The target is the peptide maturation system acyl carrier-related protein from Clostridioides difficile.

Target sequence: MNYTEKELLLENIFFDVTGINFNKNNNLKKELFFSPSLHIQPRELLLVFCEVIENFNIKIPEEKLLNRQFTSFDNVLKIINMV

Starting minibinder sequence: NPNGSAVLRAIYANEPDGEKLEKIFDILDEADEKAKEGGLSQEEVEDVALKAMVKIIRALEELEAQ

Predicted starting complex, target first:
Amino acid sequence: MNYTEKELLLENIFFDVTGINFNKNNNLKKELFFSPSLHIQPRELLLVFCEVIENFNIKIPEEKLLNRQFTSFDNVLKIINMV
Amino acid sequence: NPNGSAVLRAIYANEPDGEKLEKIFDILDEADEKAKEGGLSQEEVEDVALKAMVKIIRALEELEAQ
Repeated sequence: MNYTEKELLLENIFFDVTGINFNKNNNLKKELFFSPSLHIQPRELLLVFCEVIENFNIKIPEEKLLNRQFTSFDNVLKIINMV
Repeated sequence: NPNGSAVLRAIYANEPDGEKLEKIFDILDEADEKAKEGGLSQEEVEDVALKAMVKIIRALEELEAQ
């Protein structure tokens, strides 16, 4: 799966779970999920996390989570491209 | 969010007794309750969610080892 295909799938996951359209709002991709700009709920982010693991068929190392790398759309896409 | 749990149920539909789904939803519920306690900064809410993600990884690994 190339970078553009990964980005589109991630956009679809966030839309399905949160209703946020990152495709039409690229300026939000760098914003932190729990910031006033996005107001994503903790439960929603955890559902996104599970869907990312299963839809991309990836194992995310615990150190990436403990180092706060699952915190914005752009950061999540970086994880997907590195693993 | 009306579609999130339906998607996870579809992903784990071959789970023989729903144990993965039950464990994941227990972790989600605990994290959501903790994040709602009030007085938490944005960073503290992040910590709750990120630690819950670690719990999910470990729970899935334990269930796969059974």

Every structure and binding outcome here comes from computation rather than experiment.

## Step 1: A35M and I56L

In the starting binder, A35 on helix 2 rests against target P42, and I56 on helix 3 against target F49 and C50. After A35M and I56L, the binder is predicted to bind more loosely, so the starting design remains the current lead.

Both new side chains keep the same partners, but nearby packing changes: binder L50 trades target F70 for L65 and L66. The altered shapes may fit less well, though neither substitution can be singled out.

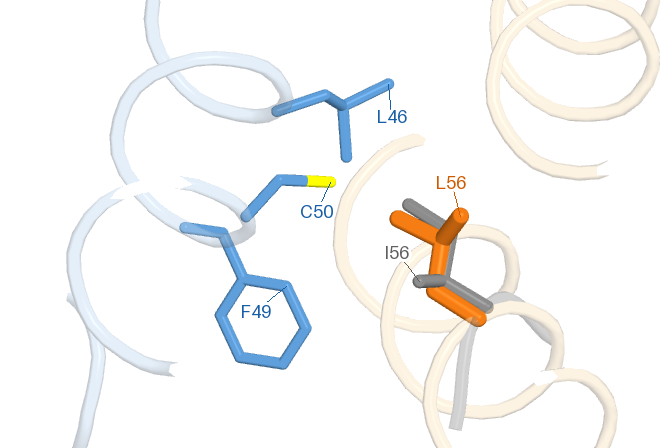
I56L beside target L46, F49 and C50, with the old side chain gray, the new one orange and target residues blue. These views use one predicted model apiece and draw its polar contacts as dashes; the text follows the consensus of the predictions, so the two can differ.

## Step 2: N1S and D32N

Binder N1 hydrogen-bonds to the backbone of target V17, while D32 on helix 2 lies against target R43. Under N1S and D32N, predicted affinity moves upward, and this variant becomes the current lead.

S1 has no lasting contact, N32 meets target P42, and binder A6 gains a backbone hydrogen bond to target E54. Releasing the N-terminus may let helix 1 settle better, but the gain belongs to the pair.

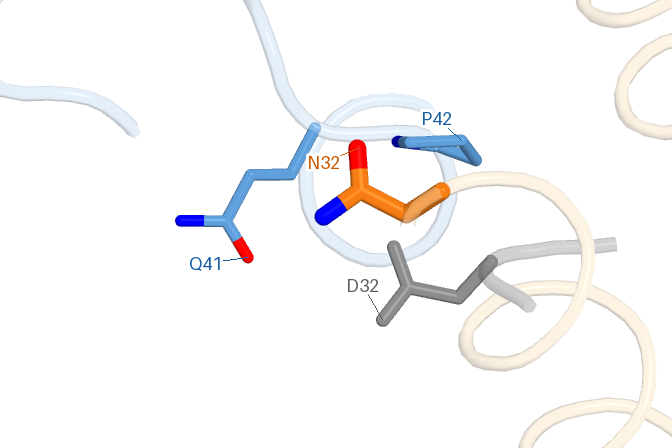
D32N near target Q41 and P42, with the old binder overlaid on the new pose.

## Step 3: N32D and A52I

Binder N32 touches target P42, and A52 on helix 3 only grazes target L46. Consider N32D with A52I: the pair makes little difference to predicted binding and is not kept.

D32 still touches target P42, and I52 now packs against target L46, which binder M53 leaves. One hydrophobic contact may simply replace another.

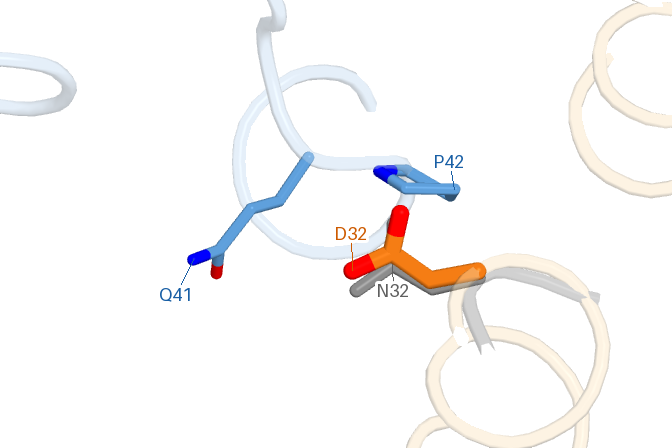
N32D beside target Q41 and P42.

## Step 4: A49E and E64Q

On binder helix 3, A49 sits against target F34, and E64 forms a salt bridge with target K59. The call for A49E with E64Q is that predicted binding is sharply down. The current lead stays.

The variant cannot be placed reliably on the target, so its contacts are unknown. Forcing a charged glutamate against an aromatic ring is a plausible cost, although E64Q also removes a charge that paired with the target.

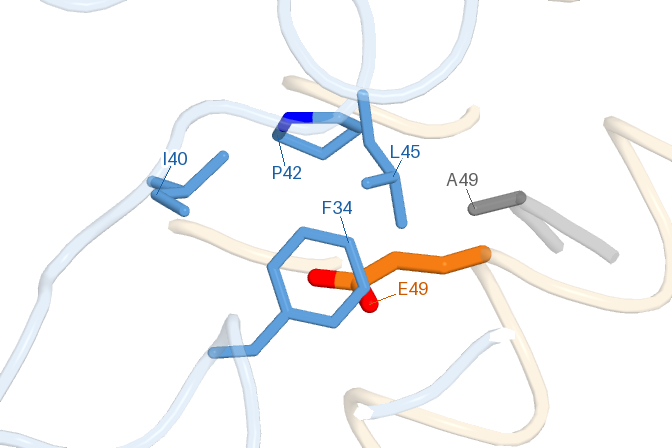
A49E overlaid on the earlier design's pose, among target F34, I40, P42 and L45.

## Step 5: S5I and G38N

S5 on binder helix 1 brushes target C50, E51 and E54, while the binder's loop residue G38 has no regular partner. Modelling says S5I and G38N greatly weaken the interface, and both are dropped.

I5 packs against target C50 and I53, but the binder shifts and its A6 loses the hydrogen bond to target E54. The larger side chain may wedge helix 1 out of place.

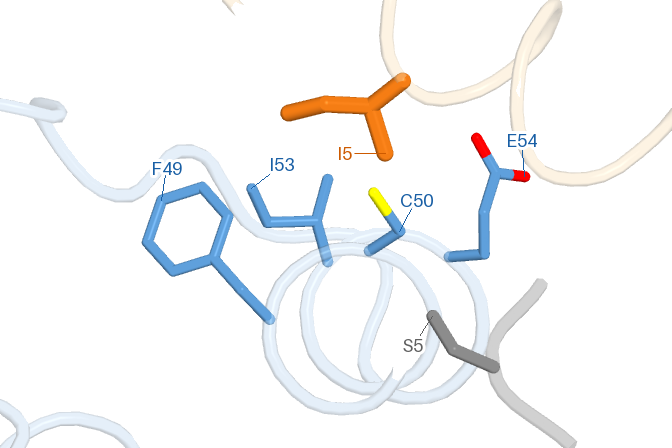
S5I near target C50, I53 and E54, with the old binder overlaid on the new pose.

## Step 6: E46D and A49G

Binder E46 touches target F34 and T71 and forms a salt bridge with target R68. Binder A49 shares the contact with F34. The E46D and A49G form is predicted to grip the target far less tightly, so the current lead stands.

No dependable pose emerges. Each substitution removes a carbon next to target F34, which may loosen the packing there. Aspartate and glycine also favor helices less than the residues they replace.

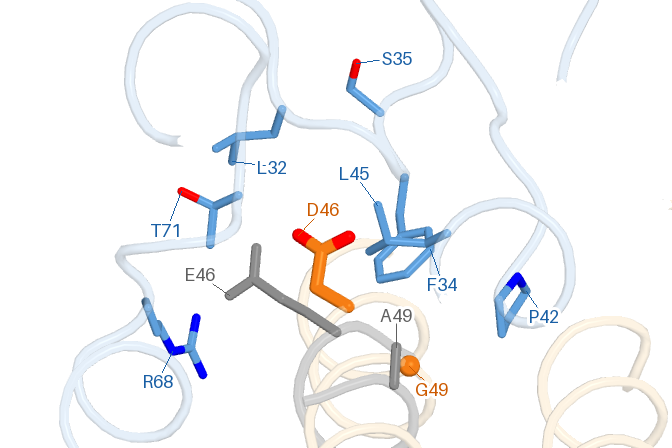
E46D and A49G with target F34, P42, R68 and T71.

## Step 7: I57F and R58A

Binder I57 nestles against target F49, E62 and L65, and its neighbor R58 forms a salt bridge with that same E62. After I57F and R58A, the binder is expected to bind much more loosely, and neither is kept.

F57 contacts target K59 and I60 instead, while A58 has no stable partner. The ring may not fit where isoleucine does, and alanine cannot pair with a charge. Either change could account for the loss.

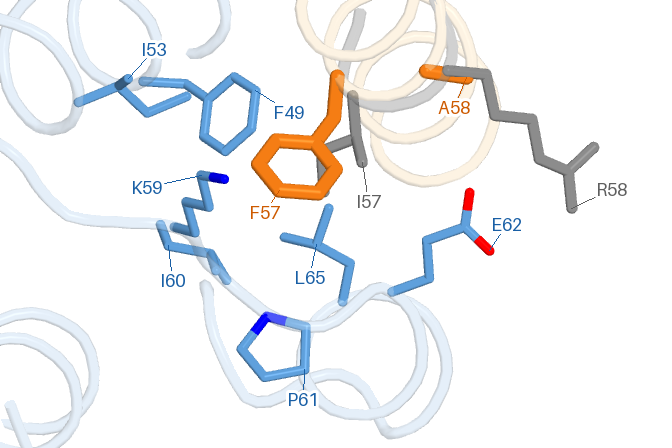
I57F and R58A among target F49, K59, I60, E62 and L65.

## Step 8: F25L and A35G

On binder helix 2, F25 spans target R43, L46 and L47, while A35 has no consistent contact in the current lead. Under F25L and A35G, computed affinity hardly moves, and the lead is unchanged.

L25 retains only target R43, and G35 stays out of contact. New packing elsewhere, including binder L60 against target I53, may offset what the ring supplied.

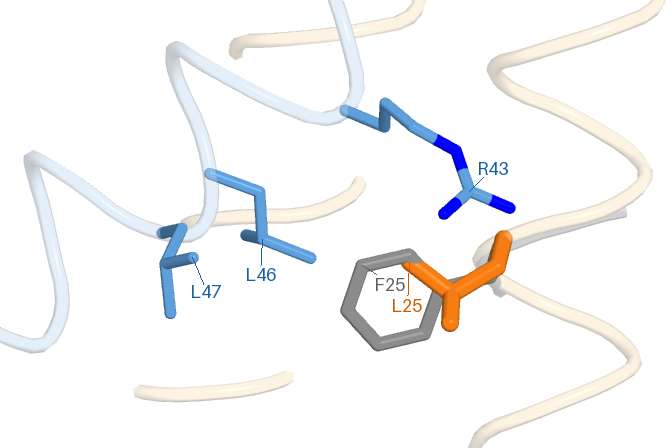
F25L beside target R43, L46 and L47.

## Step 9: E43D and E46D

Binder E43 and E46 both form salt bridges with target R68, and E46 also lies against target F34 and T71. Now take E43D with E46D. The pair badly hurts predicted binding and is discarded.

In a shifted pose, D43 keeps its salt bridge and adds a backbone hydrogen bond to target R68, but D46 holds only target F34. Together with step 6, this suggests that position 46 needs glutamate's reach as well as its charge, though E46D is not tested alone.

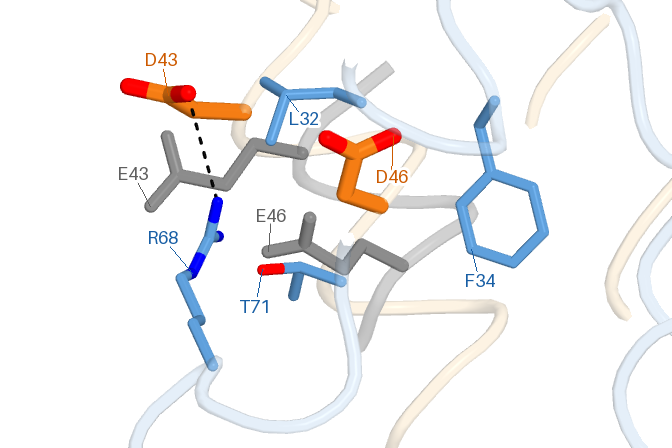
E46D and E43D with target L32, F34, R68 and T71.

## Step 10: E43K and A49Y

Binder E43 pairs with target R68, and binder A49 tucks against target F34. For E43K with A49Y, the prediction is that binding is far down. Neither is carried forward.

K43 loses hold of the target, and Y49 lies against target P42, R43 and L46 as the binder moves. Lysine likely repels target R68, and tyrosine may be too large for alanine's space.

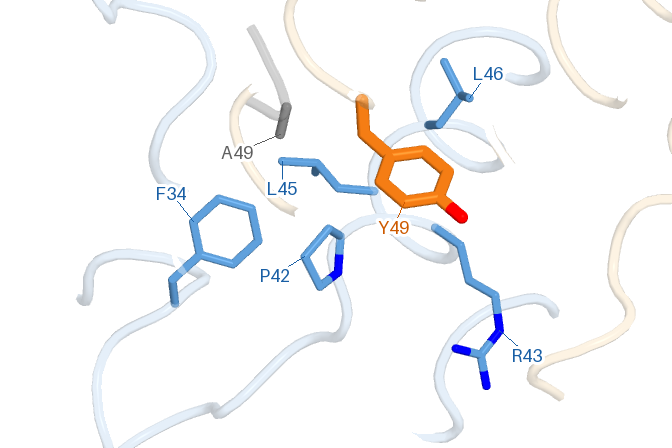
A49Y among target F34, P42, R43 and L46.

## Step 11: Y12R and K55F

Neither Y12 on binder helix 1 nor K55 on helix 3 keeps a contact with the target in the current lead. The model says Y12R and K55F strengthen the interface, making this variant the current lead.

The new residues do not engage the target either. Elsewhere, binder A52, I56 and L60 gain packing against target L46, C50 and I53 respectively, while binder L50 and M53 lose some. An indirect adjustment of the helices is possible, but the contacts do not explain the gain.

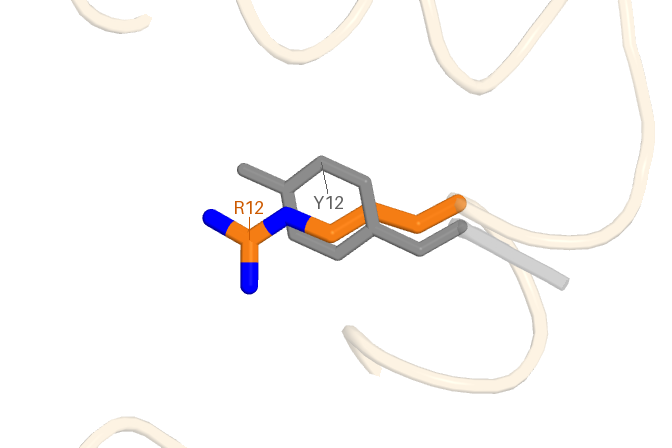
Y12R, with no target residue near enough to be drawn.

## Step 12: G4R and R58T

The binder's loop residue G4 has no settled partner, whereas binder R58 lies against target E62 and pairs with its charge. The G4R and R58T form has a much weaker predicted grip and is set aside.

R4 reaches target L47, but T58 loses target E62. As in step 7, removing R58 accompanies a large drop, which suggests that its salt bridge matters. Replacing a flexible loop glycine may also contribute.

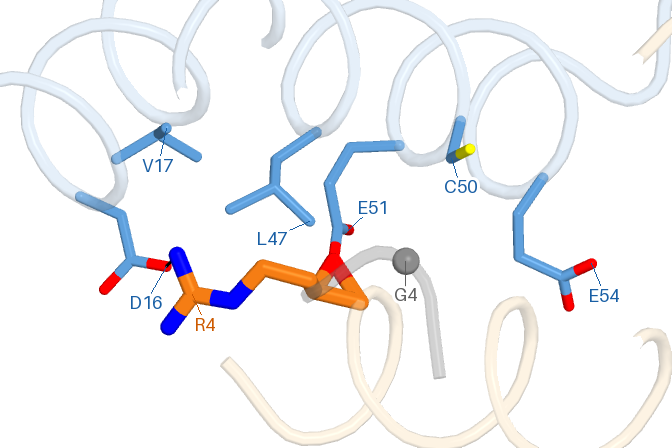
G4R near target V17, L47, C50 and E51.

## Step 13: V45I and E64Q

Binder V45 touches target F34 and P42, and binder E64 makes its salt bridge with target K59. After V45I and E64Q, the binder is predicted to bind about as before, so the current lead stays.

I45 keeps target F34 but not P42, and Q64 hydrogen-bonds to target K59. Each substitution preserves part of the original interaction, which may be enough. This also makes A49E the likelier cause of the loss in step 4.

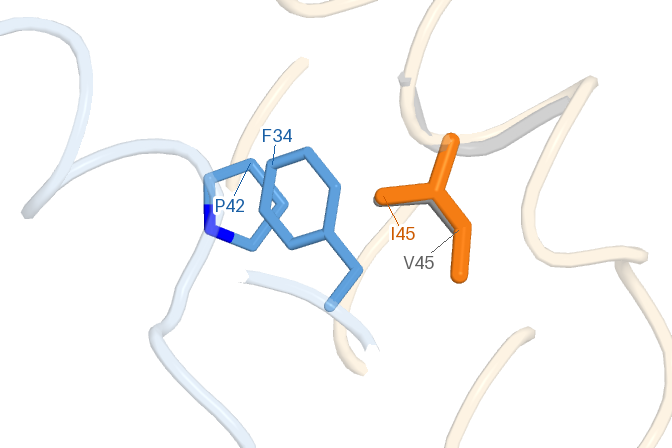
V45I beside target F34 and P42.

## Step 14: L8D and E64Q

L8 on binder helix 1 rests on target C50, while binder E64 pairs with target K59. Under L8D and E64Q, predicted affinity falls steeply, and the variant is not kept.

D8 loses contact with the target, and Q64 again hydrogen-bonds to target K59. Since E64Q is tolerated in step 13, L8D probably does the damage. Aspartate is costly to shield from water and cannot replace leucine's nonpolar packing.

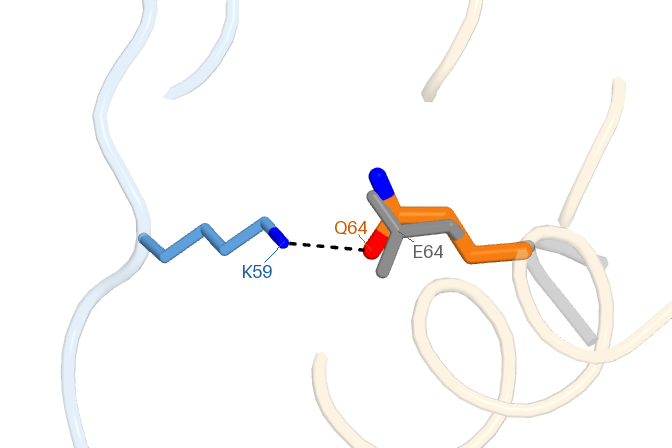
E64Q beside target K59.

## Step 15: L28F and E43K

L28 on binder helix 2 fits against target P42, R43 and L46, and binder E43 pairs with target R68. Turning to L28F with E43K, the pair greatly harms modelled binding, and the current lead holds.

F28 keeps target P42 and L46 but loses R43, while K43 places a positive charge near target R68. Repulsion would fit step 10 as well, although both variants also add an aromatic ring that could disturb packing.

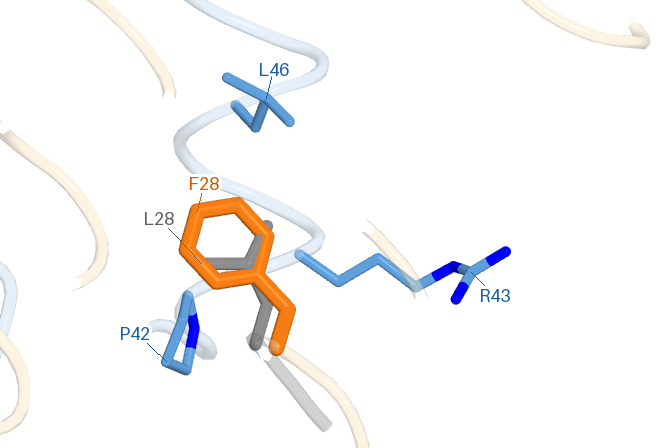
L28F with target P42, R43 and L46.

## Step 16: Q42N and V45Y

Early in binder helix 3, Q42 touches target F34 and S35, and V45 touches target F34 and P42. Modelling indicates that Q42N and V45Y weaken the interface, so neither is adopted.

Y45 keeps both of valine's partners, but N42 falls out of contact and binder E43 loses its salt bridge to target R68. Asparagine may be too short, or tyrosine's bulk may nudge this end of the helix.

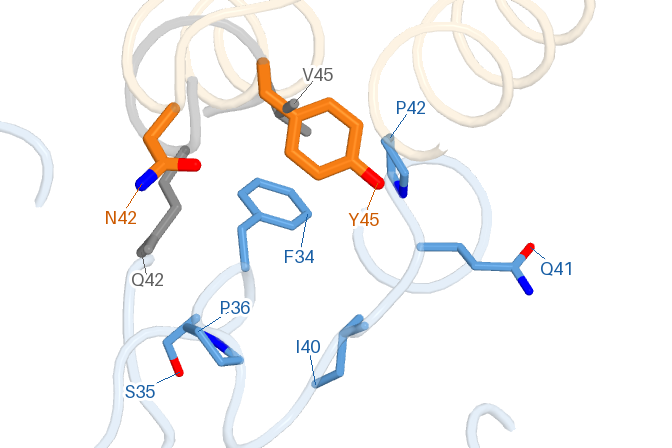
V45Y and Q42N near target F34, S35, P36 and P42.

## The resulting design

The best design carries N1S and D32N from step 2, plus Y12R and K55F from step 11. It is predicted to bind far better than the start, with a confidently modelled interface.

Final sequence: SPNGSAVLRAIRANEPDGEKLEKIFDILDEANEKAKEGGLSQEEVEDVALKAMVFIIRALEELEAQ

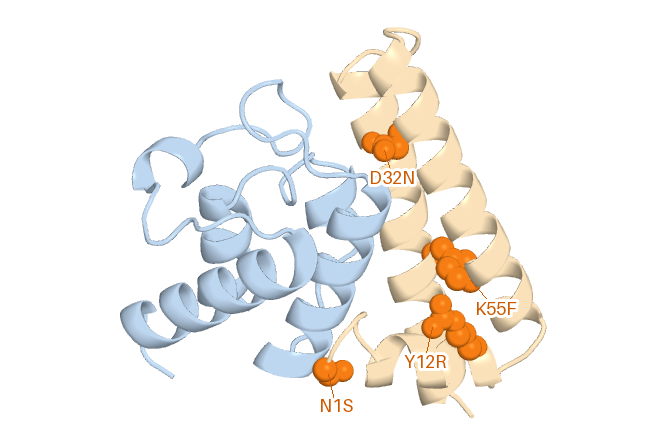
The whole final complex, with the target pale blue, the binder pale orange and side chains that differ from the start as orange spheres.

## What this target wants

The predictions favor a nonpolar face on binder helix 3. There, V45 and A49 cover target F34, while L50, A52, M53, V54, I56, I57 and L60 meet a surface that includes target L46, F49, I53 and L65. Binder F25 and L28 add packing around target L46, and binder V7 and L8 cover target C50. Position 8 appears to need a hydrophobic side chain, and position 49 seems best suited to alanine.

Around this core, the predictions favor complementary charges with enough reach. Binder E43, E46 and D47 face target R68, binder R58 pairs with target E62, and binder D29 pairs with target R43. The charge on binder E64 appears dispensable.

Because the substitutions come in pairs, these individual preferences remain inferences. The predictions argue against charges at binder positions 8 and 49, lysine at 43, shortening E46 or removing R58, and they suggest caution with aromatic rings at 28, 45, 49 and 57. They favor keeping the core and the salt bridges to target R68 and E62, while varying positions at or beyond the rim of the interface.